# Side-chain replacements in a minibinder against a glutaredoxin-like protein

The target, a glutaredoxin-like protein from an unclassified Coemansia: MVAKRGAQRLMLTMFTHNRCQLCVHAKEALEHVRQQIPFDIKEVDIRKPGNEAWFEEYKHDVPVIHVNDEFLLWHRVDVAETVAKLQKIQESGSGQQSSAGPGDTRE

The starting 70-residue binder: NLLSKEELKQIFYYYYKKLLEYFFNSGGQSKESHKEFKKKRKELIKIFKEVFKEYDDEYLDEVIEEVLLQ

Predicted complex (target, then binder):
């Protein structure tokens, strides 16, 4: 039995639109990242009907990348930096840390 | 001696690019850095409009949006 117990699945969402040059570079960089750390990825076209909230939020800043529904990075994808960020997320289990409410500090 | 739309776009782009470079060189790509960048972009737009207030506001909005949607 190969039950994947407690493993952190990295699920990336890349917010894009058509013919974005930085988005093309980001896709290429993410393929290099995947060679070092596994993840699943889906693309969200912010111009598609139903994505109006994402369009208003990210239209000037694509590509924007989330991991496990949390903001990871925007605009430029550096392979080494992205690998390091994803590794830290896996090590900390931070996919569960969705709320650092107002006043939440590490004093 | 009014500037063309393309000249206004070049001026706005120059400062917009400088803002981007500042944030990537100093603040990185965090969520917090992105929020601060958006605030500074709004400030840049306000300054640009004040500097070029002899132009129609709607015209300046076109200049700005064309640069931002590049």
């Amino acid at each position: 039995m190969v039950a994947k117990r407690g493993a952190q699945r990295l699920m990336l969402t890349m917010f894009t639109h058509n013919r974005c040059q930085l988005c093309v570079h980001a896709k290429e960089a993410l393929e290099h990242v995947r060679q070092q750390i596994p993840f699943d990825i889906k693309e969200v076209d912010i111009r598609k009907p139903g994505n109006e909230a994402w369009f208003e939020e990210y239209k000037h800043d694509v590509p924007v990348i989330h991991v496990n529904d949390e903001f990871l990075l925007w605009h430029r994808v550096d392979v080494a930096e992205t690998v390091a960020k994803l590794q830290k997320i896996q090590e900390s289990g931070s996919g569960q840390q969705s709320s650092a409410g107002p006043g939440d500090t590490r004093e | 001696n009014l500037l063309s739309k393309e000249e206004l776009k070049q001026i706005f782009y120059y400062y917009y690019k400088k803002l981007l470079e500042y944030f990537f060189n100093s603040g990185g790509q965090s969520k917090e850095s992105h929020k601060e960048f958006k605030k500074k972009r709004k400030e840049l737009i306000k300054i640009f409009k004040e500097v070029f207030k002899e132009y129609d506001d709607e015209y300046l909005d076109e200049v700005i949006e064309e640069v931002l949607l590049q």

The target site comprised a strand bearing F71, L73 and W74, the adjoining loop residues H75 and R76, and a helix-to-loop stretch from E57 to D61. Binder helices 1 and 2 packed around target W74, while helix 3 met target H60. No measurements stand behind the structures or outcomes described here; all are predictions. Each mutant was built on, and compared with, the best design so far, called the incumbent.

## F37M

F37M left the prediction essentially unchanged and was not kept. In binder helix 2, methionine lay against target W74 as phenylalanine had, suggesting that this contact did not require an aromatic ring.

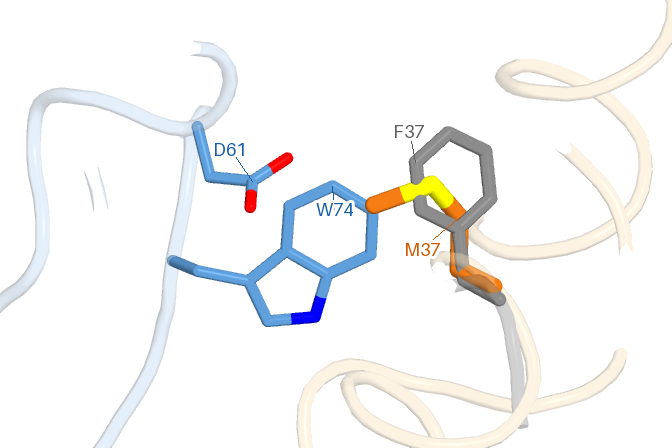
F37M near target D61 and W74, with the old side chain gray, the new one orange and target residues blue. Dashes in these pictures mark polar contacts in a single prediction; the discussion ignores those that don't recur across predictions.

## S30T/H34L/L69M

S30T/H34L/L69M came out ahead in the prediction and became the incumbent. Binder loop residue 30, previously in marginal contact, now hydrogen-bonded through its backbone to target W74, and binder S33 also bonded to W74. In helix 2, L34 gave up histidine's hydrogen bond to target D61 but still nestled among Y58, D61, F71 and W74, a largely aromatic setting suited to leucine. In helix 3, M69 reached target H17 as well as H60. No single replacement could be credited.

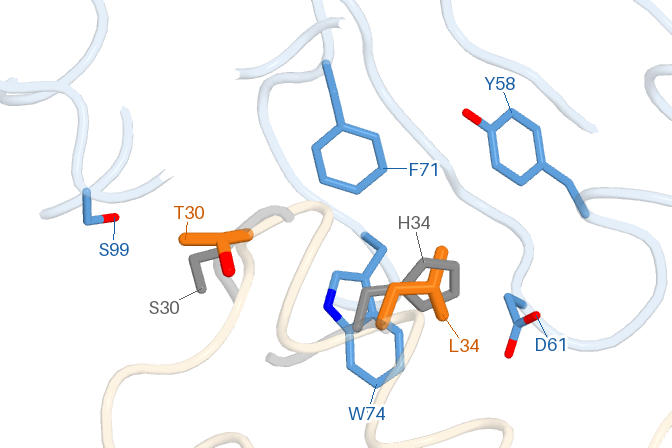
H34L and S30T with target Y58, D61, F71 and W74.

## K38R

K38R scored level with the incumbent and was set aside. Arginine in helix 2 retained lysine's hydrogen bond to the target E57 backbone and salt bridge to D61, adding a bridge to E57. Binder L34, however, lost contact with target Y58, perhaps offsetting the gain.

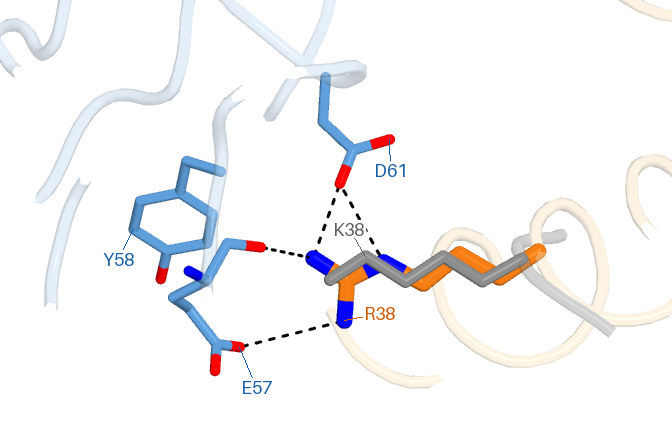
K38R beside target E57, Y58 and D61.

## L34E/E65L/L68F

With L34E/E65L/L68F, the modelled interface deteriorated sharply, and the incumbent stayed. No reliable binding arrangement emerged, so explanations were tentative. Binder E34 would bring a negative charge among aromatic rings and beside target D61. In helix 3, L65 could not reproduce glutamate's hydrogen bond to target H60, and F68 added bulk there.

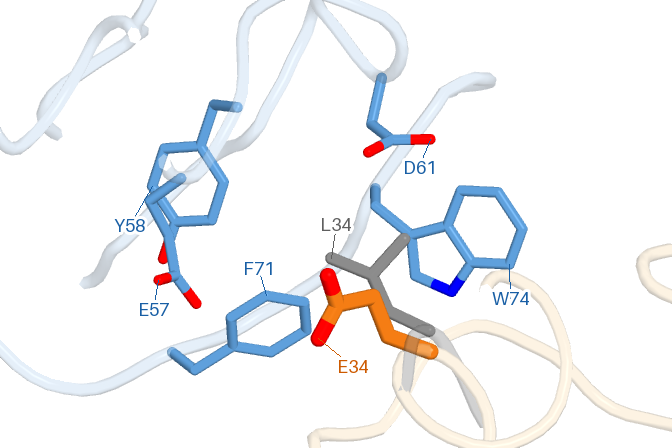
L34E laid onto the earlier design's pose, with target E57, Y58, D61, F71 and W74.

## F37L/E65Q/L68G

F37L/E65Q/L68G scored far below the incumbent and was discarded. Binder L37 still covered target W74, but Q65 lost the hydrogen bond to H60 and G68 only grazed that residue. Binder Y16 gained a bond to the H60 backbone. The loosened hold of helix 3, which glycine may also have destabilized, was a plausible cause.

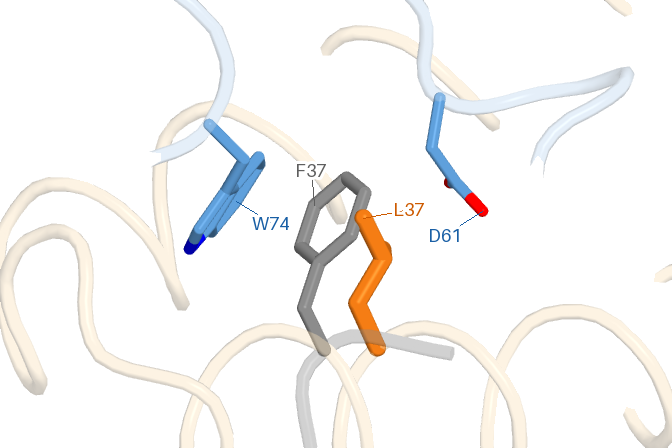
F37L near target D61 and W74.

## F24I

Predicted affinity was higher with F24I, which was carried forward. In helix 1, isoleucine kept phenylalanine's contacts with target W74 and H75 but no longer reached R76. The backbone of binder G28 gained a hydrogen bond to target K85, while binder R41 stopped resting on H60. The smaller hydrophobic side chain may have let the neighboring loop settle better.

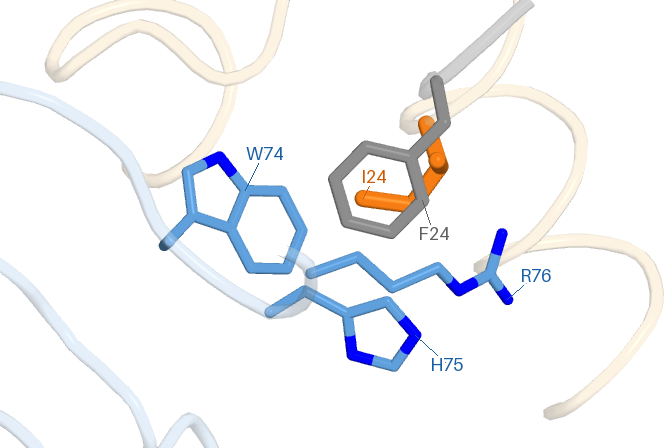
F24I with target W74, H75 and R76.

## L34Y/F37Y/R41H

L34Y/F37Y/R41H came out behind in the prediction and was dropped. Binder Y34 added hydrogen bonds to target D61 and the E57 backbone, and Y37 stayed against W74. Yet H41, in helix 2, lost arginine's salt bridge to D61, although binder K38 formed one. The bonds from binder T30 and S33 to target W74 also disappeared, possibly because the tyrosines shifted the helix.

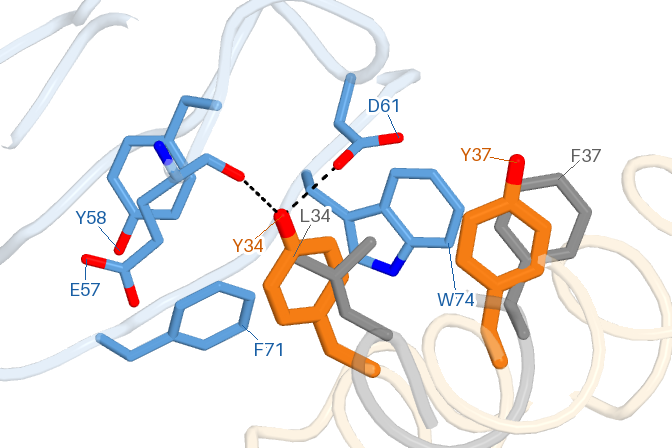
L34Y and F37Y among target E57, Y58, D61, F71 and W74.

## T30S/L34H/F37V

T30S/L34H/F37V was computed to be unfavorable and was not adopted. Binder H34 recovered its hydrogen bond to target D61, but S30 lost the backbone bond to W74. V37 remained in contact with W74. The result was consistent with a preference for the T30/L34 pair, though it did not isolate either residue.

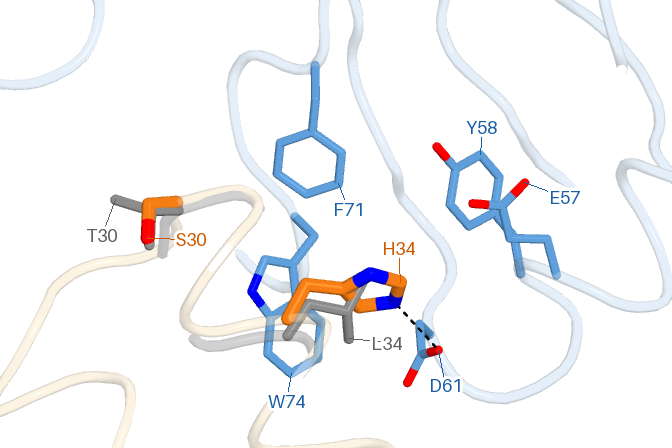
L34H and T30S with target E57, Y58, D61, F71 and W74.

## Y16F/F23P/K31E

Predicted affinity was much lower for Y16F/F23P/K31E, so the incumbent stood. Binder F16 lost tyrosine's faint contact with target H60, while E31, in helix 2, lay on F71 as lysine had. P23 now pressed against target W74, but binder I24 lost that contact. Proline, which lacks a backbone amide hydrogen, may have distorted helix 1.

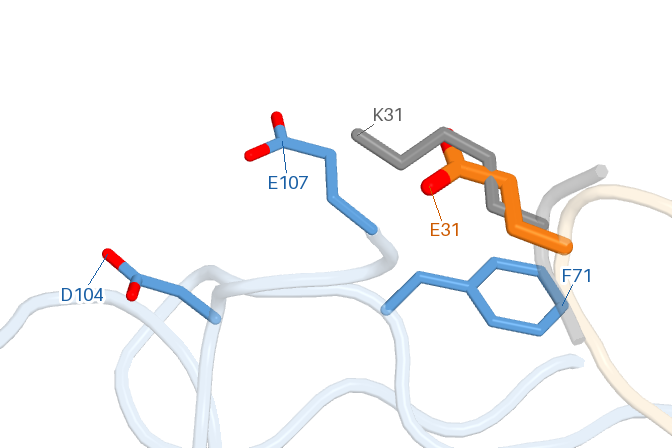
K31E with target F71, D104 and E107.

## L20A/L34V/M69Q

L20A/L34V/M69Q fell far behind in the prediction and was abandoned. The complex could not be modelled with confidence. Binder L20 in helix 1 and L34 had both flanked target W74, so shortening them probably removed hydrophobic cover. Q69 also put a polar group where methionine had leaned on target H60.

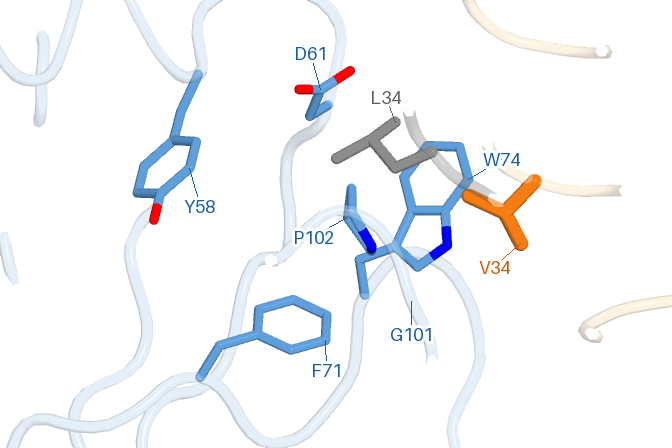
L34V near target Y58, D61, F71 and W74.

## S26K/Q29T/F37V

The modelled interface improved with S26K/Q29T/F37V, the next incumbent. Binder loop residue Q29 had hydrogen-bonded to the target backbone at W74 and R76; T29 instead paired backbone to backbone with W74 and packed against it. V37 preserved its contact with W74, and position 26 in helix 1 made no lasting contact before or after. Binder K38 regained its bridge to target D61, R41 returned to H60, and M69 to H17, though the G28 bond was lost. A closer loop fit was a plausible but unisolated explanation.

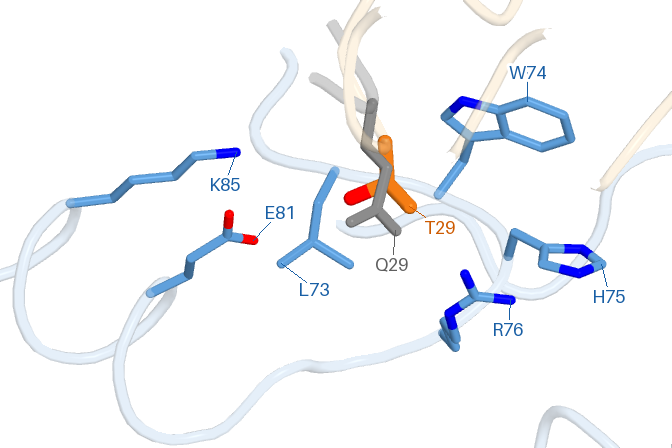
Q29T beside target L73, W74, H75 and R76.

## V51K

V51K was computed to be neutral and was not retained. Neither side chain at this helix 2 position engaged the target consistently. Binder M69 traded target H17 for F55 without evident effect.

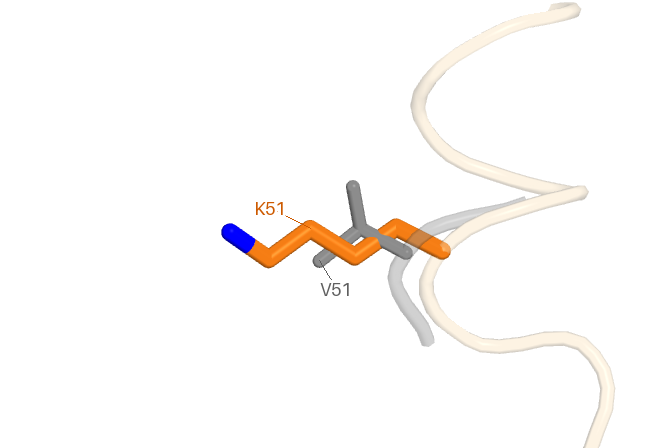
V51K, with no target residue close enough to be drawn.

## K38R/I45T/Y59F

K38R/I45T/Y59F scored about the same as the incumbent, which remained. Binder R38 again added a salt bridge to target E57 while L34 slipped off Y58. Binder positions 45 and 59, in helices 2 and 3, made no persistent target contact with either residue.

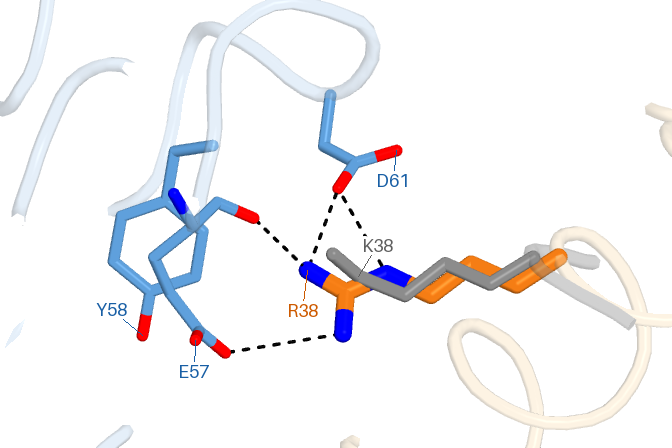
K38R with target E57, Y58 and D61.

## E36K/K38R/V51K

E36K/K38R/V51K produced no clear change in predicted affinity and was passed over. Binder positions 36 and 51 in helix 2 stayed out of the interface despite the added positive charge. R38 bridged target E57 and D61, once more with L34 losing Y58.

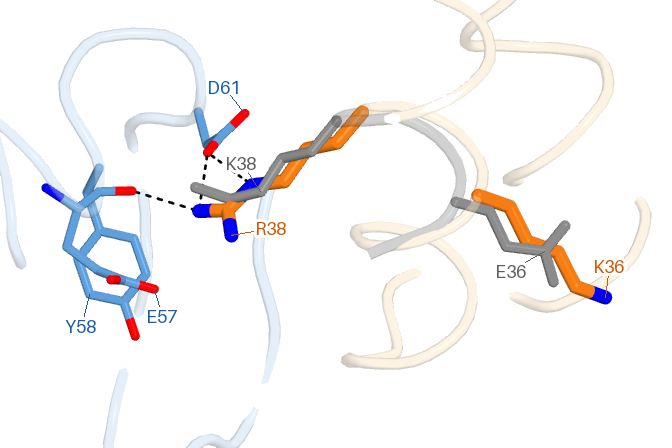
K38R and E36K, shown with target E57, Y58 and D61.

## I24R/T29V/L68F

I24R/T29V/L68F was computed to be strongly unfavorable and was rejected. Binder R24 gave up isoleucine's packing on target W74 and H75 and approached R76, probably incurring charge repulsion. V29 touched target L73 and W74 but lost the backbone pairing. F68 still met target H60, but binder E65 no longer hydrogen-bonded to it.

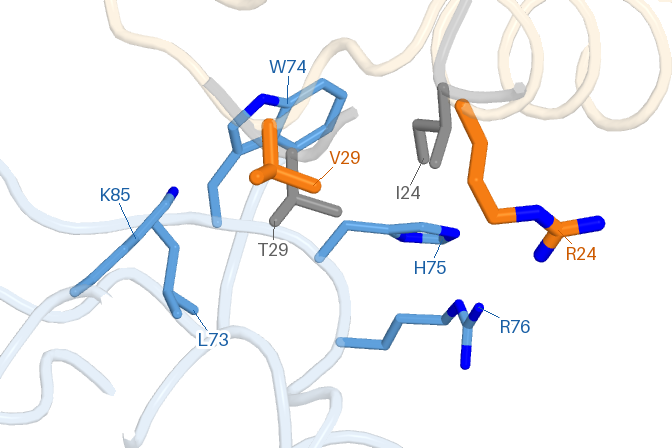
T29V and I24R near target L73, W74, H75 and R76.

## T29A/T30S/R41Q

T29A/T30S/R41Q scored far below the incumbent and was not kept. Binder A29 and S30 preserved the backbone bonds to target W74, so their contacts did not explain the decline. Q41 hydrogen-bonded to target H60 but lost arginine's packing there and its salt bridge to D61. The missing charge may have mattered, as may the loop's threonines.

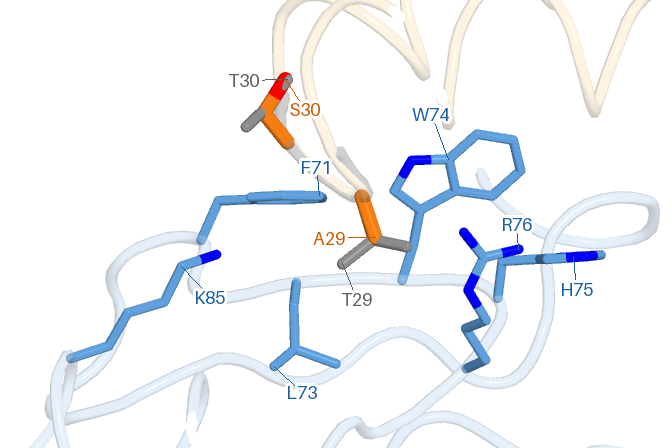
T29A and T30S with target F71, L73, W74, H75 and R76.

## What the target wanted

The best design carried F24I/S26K/Q29T/S30T/H34L/F37V/L69M and scored far above the start, with a confidently modelled interface.

Its sequence: NLLSKEELKQIFYYYYKKLLEYFINKGGTTKESLKEVKKKRKELIKIFKEVFKEYDDEYLDEVIEEVLMQ

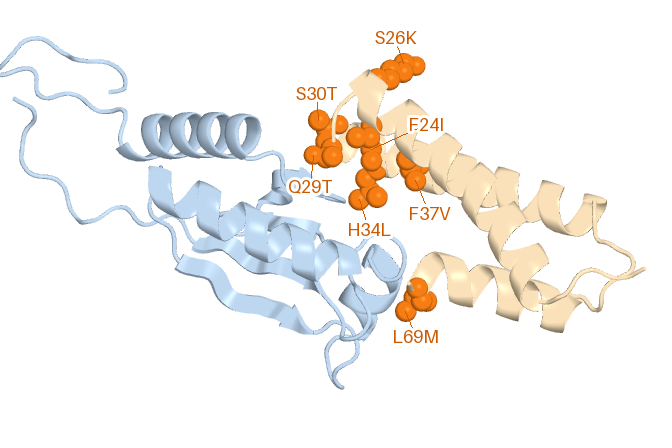
The final complex, with the target pale blue, the binder pale orange and side chains differing from the start as orange spheres.

The predictions favored hydrophobic cover around target W74 from binder L20, I24, L34 and position 37, where phenylalanine, methionine and valine all served. L34 also met target Y58 and F71, with K31 alongside F71. Threonines at binder positions 29 and 30 accompanied backbone hydrogen bonds to W74, supplemented by a bond from S33.

Near target E57 and D61, the predictions favored positive side chains: lysine or arginine at binder position 38 and arginine at 41. Target H60 was held by a hydrogen bond from binder E65 and packing from L68 and M69.

The changes to avoid, all inferred from combined replacements, were positive charge at binder position 24, proline in helix 1, shortening L20, substituting L34, removing R41, and disturbing E65 or L68. Extra interface hydrogen bonds or salt bridges did not by themselves ensure higher predicted affinity.